The target is an Arc family DNA-binding protein from Sphingomonadaceae.

Target sequence: MASRYHARQNGGKVTGTSATDDKALIRLPPGMRDELKSLAHAGYRSMNAEIVARLRRDIDREKAASAPSA

Starting minibinder: GAKIKKITFDKDDNTLDIIYDDGTTDVATSSEKGTFSITTSLMKEILSFAKKNKKKESFEGVDDVEQYDDDGNLLHFFYDDKGNVNVEVREAQ

Modelled complex:
């Protein structure tokens, strides 16, 4: 970084009251990050999309197992 | 515990990856490219990780952290008005 200027920033933020709700931080055990990236590449998806798809499938399976048969 | 070994932005997956010396990772995801949220406790670890380079000049009460990853992306960590930690990435030119 060559600049010695202290950058003044207050460039007006877009409202983000719900933007933080679409962000996540997940701690993964050793090796799992690479596994998910490989699976995402095989499916032509981002890592985020791969995780969401797997969670969606598992949540839907859980709901179906718990739903009353009528 | 584990100490941060590397922090990197993955532009293809839109993740911020914090890699620890024990092989675990923190992965931040977002619907917006290059913008993430992390916890205040992780910000403290990032400050410790960056402290080799914190001896430039004192900023008046500023807790911002700027770091380059290996691809030349600039990672900017800062507090928002609610006290949450945000991350913005400027991709390498």
């Amino acid at each position: 970084m060559a600049s010695r200027y202290h950058a003044r920033q207050n460039g007006g933020k877009v409202t983000g009251t719900s933007a933080t709700d679409d962000k996540a931080l997940i701690r993964l055990p050793p090796g799992m990050r690479d596994e998910l990236k490989s699976l995402a590449h095989a499916g032509y998806r981002s890592m985020n999309a791969e995780i969401v798809a797997r969670l969606r499938r598992d949540i839907d399976r859980e709901k179906a197992a718990s739903a009353p048969s009528a | 515990g584990a100490k941060i070994k590397k922090i990197t932005f993955d532009k293809d997956d839109n993740t911020l990856d914090i890699i620890y010396d024990d092989g675990t990772t923190d992965v931040a995801t977002s619907s917006e490219k290059g913008t993430f949220s992390i916890t205040t406790s992780l910000m403290k670890e990032i400050l410790s990780f960056a402290k080799k380079n914190k001896k430039k000049e004192s900023f008046e009460g500023v807790d911002d952290v700027e770091q380059y990853d290996d691809d030349g992306n600039l990672l900017h960590f800062f507090y928002d008005d609610k006290g949450n930690v945000n991350v913005e990435v400027r991709e390498a030119q």

Every verdict on binding here comes from a computed assessment of a predicted structure, and nothing is measured.

## Variant 1: G23A and T25F

Both edits fall on the binder's third strand. G23 only grazes target P30 and G31, while T25 makes a backbone hydrogen bond with target L28 and rests against R33.

The variant underperforms the starting design in silico, so that design remains the current lead. No reliable bound arrangement emerges, and the loss cannot be assigned to either edit.

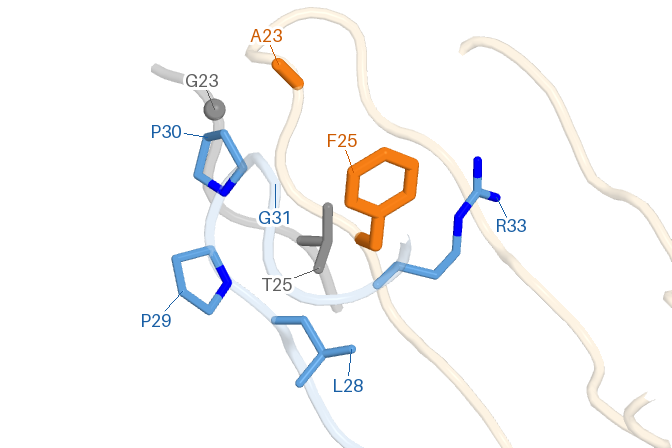
G23A and T25F near target L28, P30, G31 and R33, with old side chains in gray, new ones in orange and target residues in blue. The close-ups each come from a single predicted structure, whose polar contacts are dashed; some don't hold up in repeat predictions, and the text doesn't count them.

## Variant 2: S37K and I38F

Binder S37, on the fourth strand, lies against target K23. I38, in the following loop, touches target L25.

The modelled interaction gets weaker, and the binder can no longer be placed with confidence. A lysine next to target K23 may be repelled, or phenylalanine may be too bulky beside L25, but the pair leaves these possibilities unresolved.

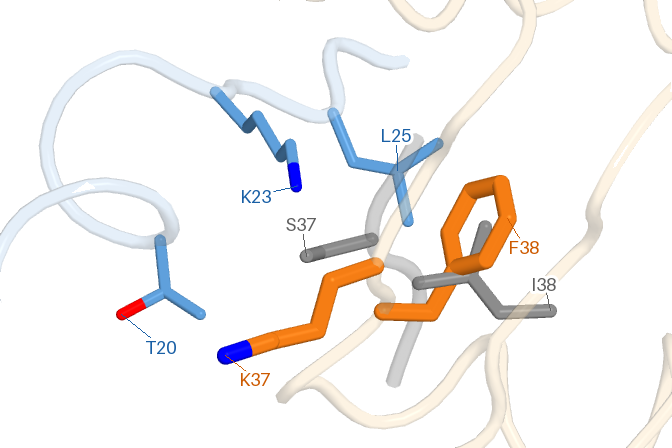
S37K and I38F laid onto the earlier pose, beside target T20, K23 and L25.

## Variant 3: I38M, L42A and E66P

Binder I38 and L42, the latter on the first helix, share a hydrophobic contact with target L25. E66, on the binder's fifth strand, has no consistent partner on the target.

This combination underperforms in silico and gives no dependable pose. Alanine could leave target L25 less well covered, and proline could disturb the binder's own sheet, though neither effect is isolated.

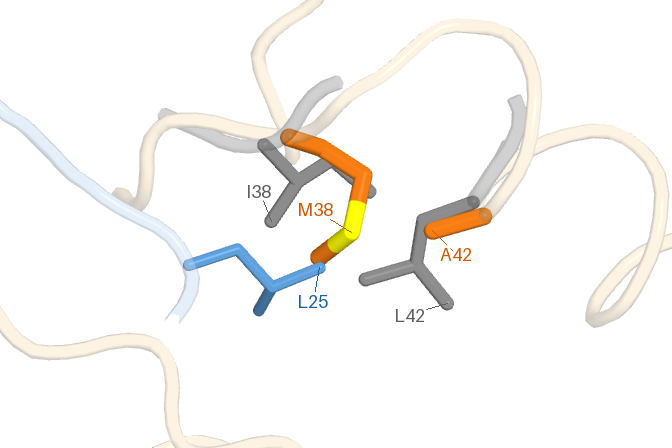
I38M and L42A around target L25.

## Variant 4: D17Y, T25Y and T29E

D17, on the binder's second strand, forms salt bridges with target R33 and K37. Binder T25 and T29 pair through their backbones with target L28 and A24, respectively, and T29 also hydrogen-bonds to target N48.

Here the modelled interaction gets much weaker, with no trustworthy pose to inspect. Losing the acid beside two basic residues is a plausible cause, although the larger side chains on the pairing strand may contribute.

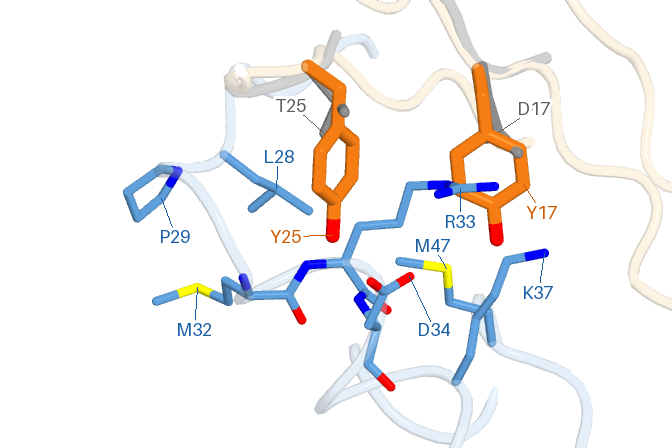
D17Y and T25Y laid onto the earlier pose, near target L28, R33, K37 and M47.

## Variant 5: T29I and T35V

Two binder threonines lose their hydroxyls. T29 hydrogen-bonds to target N48, and T35, on the fourth strand, just reaches target K23.

In silico the variant is about level with the current lead, and it is not kept. The pose shifts, and I29 retains the backbone bond to target A24 but packs there instead of on N48. V35 settles against target K23. Elsewhere, binder D13 gains contact with target S46 and binder S31 loses its packing on target D22, so gains and losses may cancel.

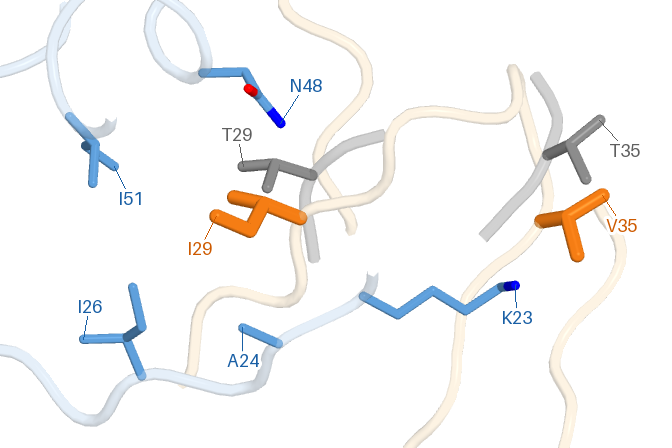
T29I and T35V with target K23, A24, I26, N48 and I51.

## Variant 6: S37M and L42V

Binder S37 offers only a small polar side chain to target K23, while binder L42 leans on target L25.

The modelled interaction gets stronger, and this variant becomes the current lead. In an adjusted pose, M37 lies against target K23, and V42 hardly reaches L25. Methionine may suit the hydrocarbon stem of the lysine, but the edits arrive together, so the credit is uncertain.

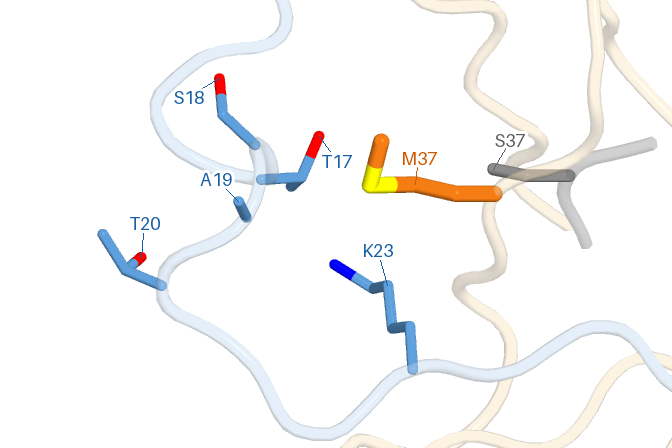
S37M beside target T17, S18, A19, T20 and K23.

## Variant 7: Y20Q and M37V

Y20, on the binder's second strand, rests against target R27, and the newly installed M37 touches target K23.

The pair underperforms the current lead in silico. The binder shifts, V37 still contacts target K23, and Q20 only skims R27. An aromatic ring offers arginine a broad surface that glutamine lacks, which may explain the loss, as might valine's shorter reach.

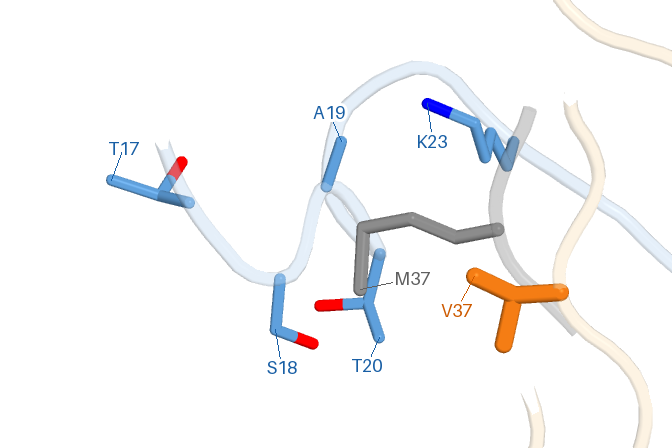
M37V near target T17 through T20 and K23.

## Variant 8: D81E

This edit lengthens an acidic binder loop residue that makes no lasting contact with the target.

The modelled interaction is essentially unchanged, and the current lead stays. Although the pose moves, E81 finds no steady partner either, as one might expect of a conservative edit outside the interface.

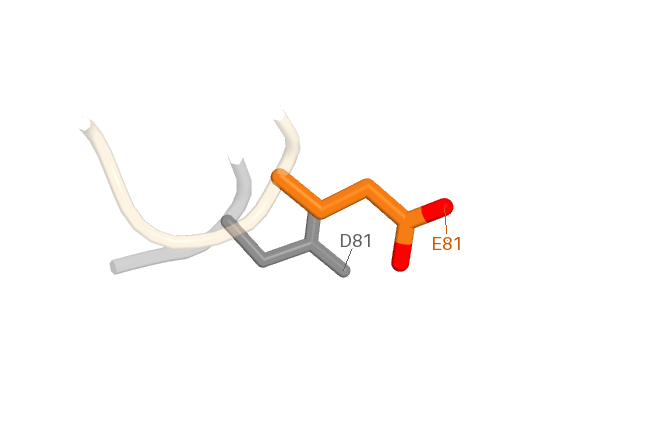
D81E, with no target residue near enough to be drawn.

## Variant 9: T29L

Binder T29 pairs with the backbone of target A24 and sits against N48 on a target helix.

Leucine outperforms threonine in silico and is carried into the current lead. As the pose adjusts, the backbone bond survives and L29 touches target I26, N48 and I51. Binder D13 also gains a hydrogen bond to target H41. Leucine probably fills a hydrophobic patch between the target's strand and helix. Isoleucine, which branches closer to the backbone, packed only on A24 in variant 5, so shape seems to matter too.

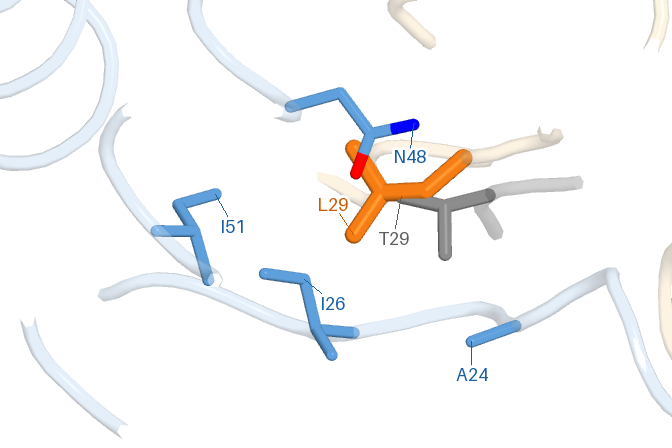
T29L among target A24, I26, N48 and I51.

## Variant 10: D63E

In the current lead's model, binder loop residue D63 forms a salt bridge with R8, near the target's N terminus.

The edit makes no appreciable difference in silico and is dropped. The pose shifts and E63 has no consistent target contact, which suggests that the bridge to R8 contributes little.

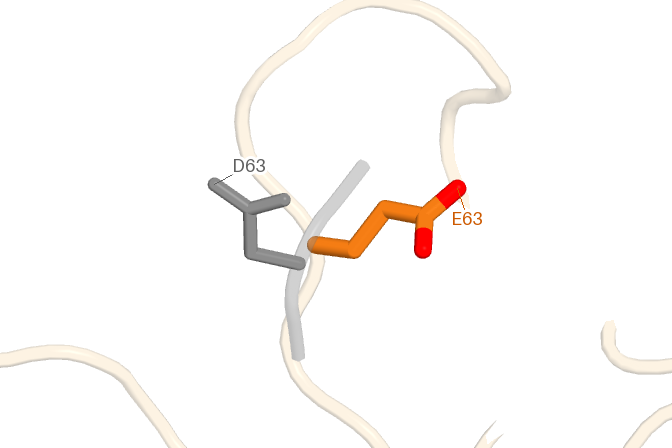
D63E with the old binder laid onto the new pose, and no target residue close enough to be drawn.

## Variant 11: D13W and E32Q

Both positions are in binder loops. D13 makes a salt bridge with target K37, hydrogen-bonds to H41 and the backbone of M47, and touches S46. E32 makes a salt bridge with target K23.

The variant underperforms in silico by a wide margin. In the altered pose, W13 spreads across target K37, A40, H41, R45, S46 and M47 without any of aspartate's polar bonds, and Q32 only brushes target D22 and K23. Extra surface apparently cannot replace the lost charge pairs and hydrogen bonds, though each edit's share is unknown.

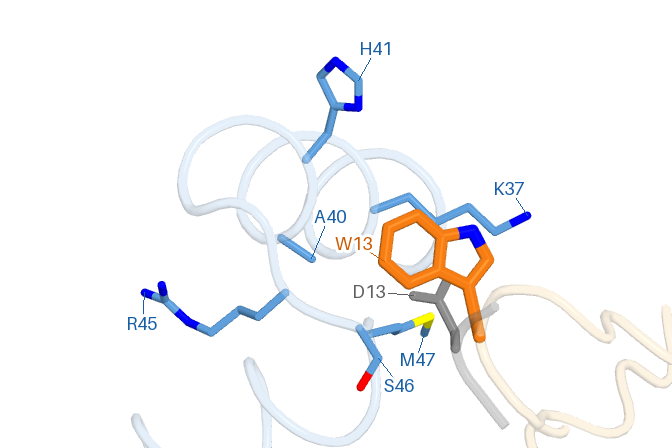
D13W against target K37, A40, H41, R45, S46 and M47.

## Variant 12: T25V, L29T and E60I

Binder T25 pairs with target L28 and touches R33, while binder L29 contacts target I26, N48 and I51. E60, in a binder loop, has no regular target contact.

Together the edits make the modelled interaction weaker. V25 keeps threonine's contacts, and I60 remains unengaged. T29 hydrogen-bonds to target N48 but gives up I26 and I51, and in the shifted pose binder I19 leaves target R33. The reversal at position 29 is the likeliest cause, given variant 9.

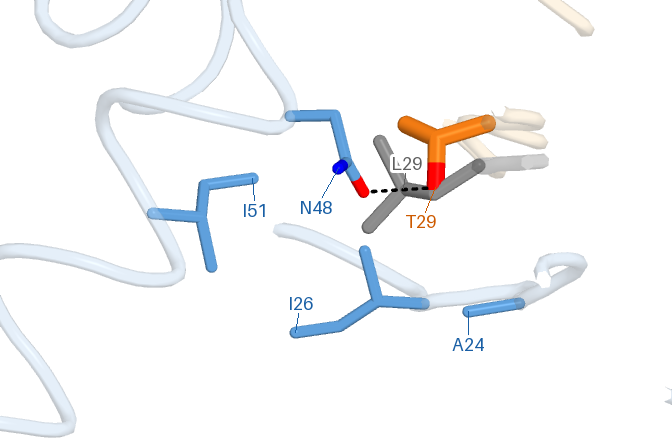
L29T with target A24, I26, N48 and I51.

## Variant 13: V27P

V27 sits in the middle of the binder's third strand, bonding to the backbone of target I26 and contacting R33 and M47.

With proline, the modelled interaction gets far weaker and no convincing pose remains. Proline has no amide hydrogen to donate and restricts the backbone, so it probably breaks the pairing between the binder and target strands.

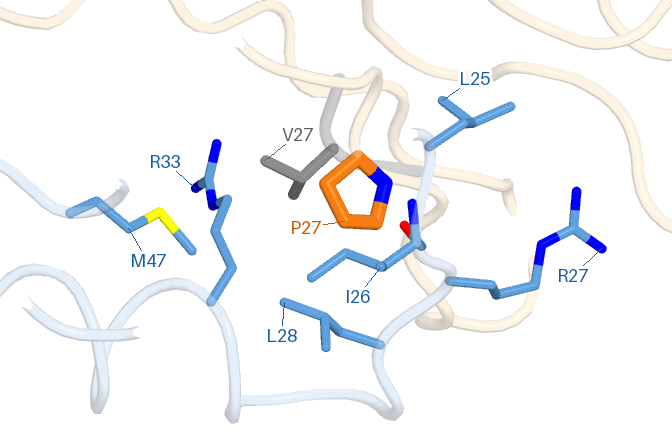
V27P laid onto the earlier pose, beside target L25 through L28, R33 and M47.

## Variant 14: L29I and S30F

Binder L29 nestles against target I26, N48 and I51. Its strand neighbour S30 makes only glancing contact with target D22, K23 and N48.

This variant heavily underperforms the current lead in silico, and its placement is uncertain. Isoleucine was tolerated in variant 5, which points toward crowding by phenylalanine. That was a different background, however, and losing leucine probably costs something too.

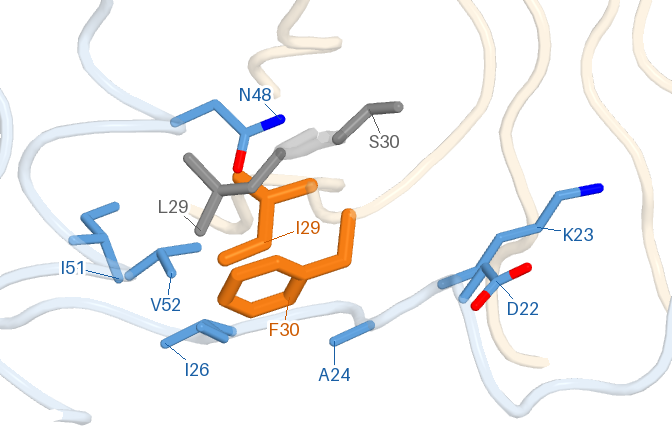
L29I and S30F near target D22, K23, I26, N48 and I51.

## Variant 15: N14E and D81E

N14, on the binder's second strand, has no stable target contact. Binder D81 now just brushes target V14.

The variant outperforms the current lead in silico, and both edits are carried forward. E14 touches and hydrogen-bonds to target S46, while E81 has no steady partner. With the shift in pose, binder D13 gains a backbone bond to target N48, binder T15 also meets N48, and binder V27 meets target L28. In exchange, binder D13, D17 and I19 lose their contacts with target S46, K37 and R33, respectively. Since D81E alone was neutral earlier, the likely contributor is E14, whose carboxylate is a good hydrogen-bond acceptor.

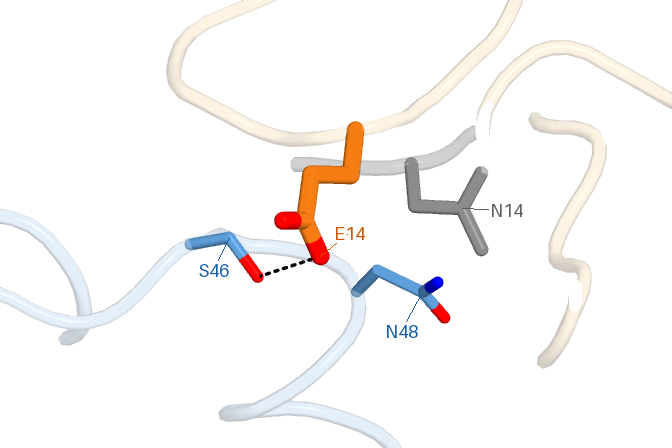
N14E beside target S46 and N48.

## Variant 16: D10E, T24I and L47K

D10, on the binder's first strand, forms a salt bridge with target K37, and T24, on the third, touches target P30. Binder L47, on the first helix, has no persistent target contact.

Once these edits are made, the modelled interaction gets stronger, giving a new current lead. E10 bridges to both target R33 and K37, I24 covers target R27 as well as P30, and K47 stays unengaged. Binder I19 returns to target R33, while binder D13 leaves target H41 and binder Y20 stops packing against R27. The longer acid and the larger hydrophobic side chain could both help, but neither is tested alone.

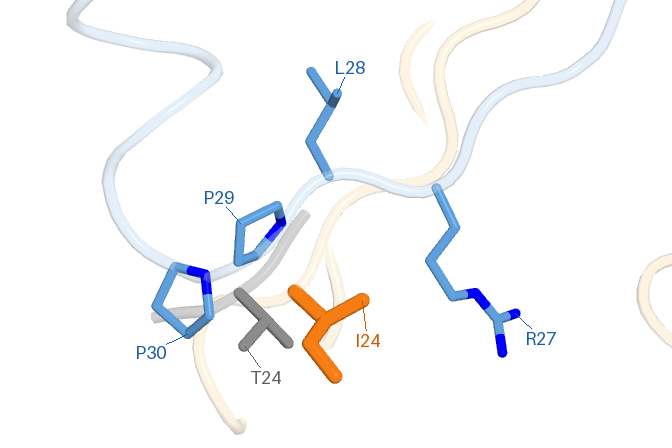
T24I with target R27, L28, P29 and P30.

## Variant 17: D17R

Binder D17 lies against target R33 and forms a salt bridge with it. The edit reverses its charge.

Arginine underperforms aspartate severely in silico. R17 touches target R33 and M47 but brings positive charge close to R33 and K37. Binder E10 loses both salt bridges, and binder V27 loses contact with target M47. Repulsion and added bulk probably disrupt this whole charged cluster.

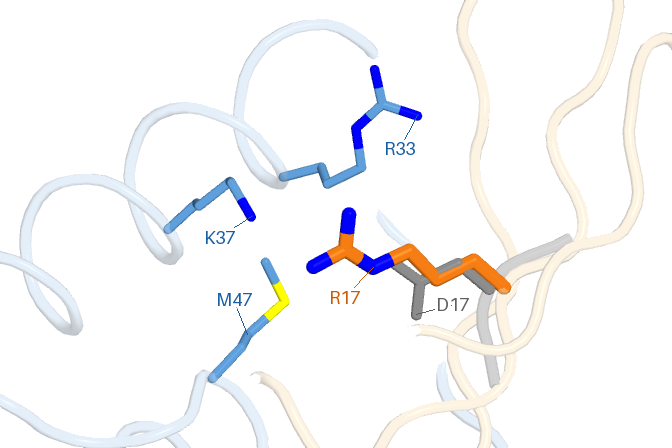
D17R beside target R33, K37 and M47.

## The final design and what the target wants

The best design is variant 16, which carries D10E, N14E, T24I, T29L, S37M, L42V, L47K and D81E. It far outperforms the start in silico, and its interface is predicted with confidence.

Final sequence: GAKIKKITFEKDDETLDIIYDDGITDVALSSEKGTFMITTSVMKEIKSFAKKNKKKESFEGVDDVEQYDDDGNLLHFFYDEKGNVNVEVREAQ

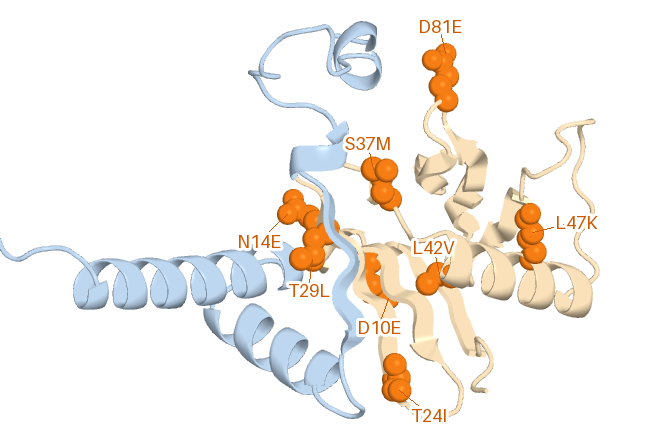
The final complex, with the target in pale blue, the binder in pale orange and side chains that differ from the start as orange spheres.

The predictions favor a binder that pairs with the target's strand, using backbone bonds from positions 25, 27 and 29 to target L28, I26 and A24. Hydrophobic side chains support that pairing, with V27 against target L28 and M47, and L29 against N48 and I51. Leucine at 29 is the only gain traced to a single edit. With less direct evidence, the models also favor I24 over target R27 and P30, M37 against T20 and K23, and retaining I38 against L25.

Around that strand, the predictions favor acids. Binder positions 10, 13 and 17 face the basic patch of target R33 and K37, and E14 reaches target S46. Binder D26 and Y20 engage target R27, and binder E32 pairs with target K23.

The clearest predicted liabilities are proline at binder position 27 and positive charge at 17. Large aromatics at 13, 17, 25, 30 and 38 also appear only in variants that underperform in silico, though always alongside other edits. Swapping one acid for another in the outlying loops, at 63 or 81, is expected to change little.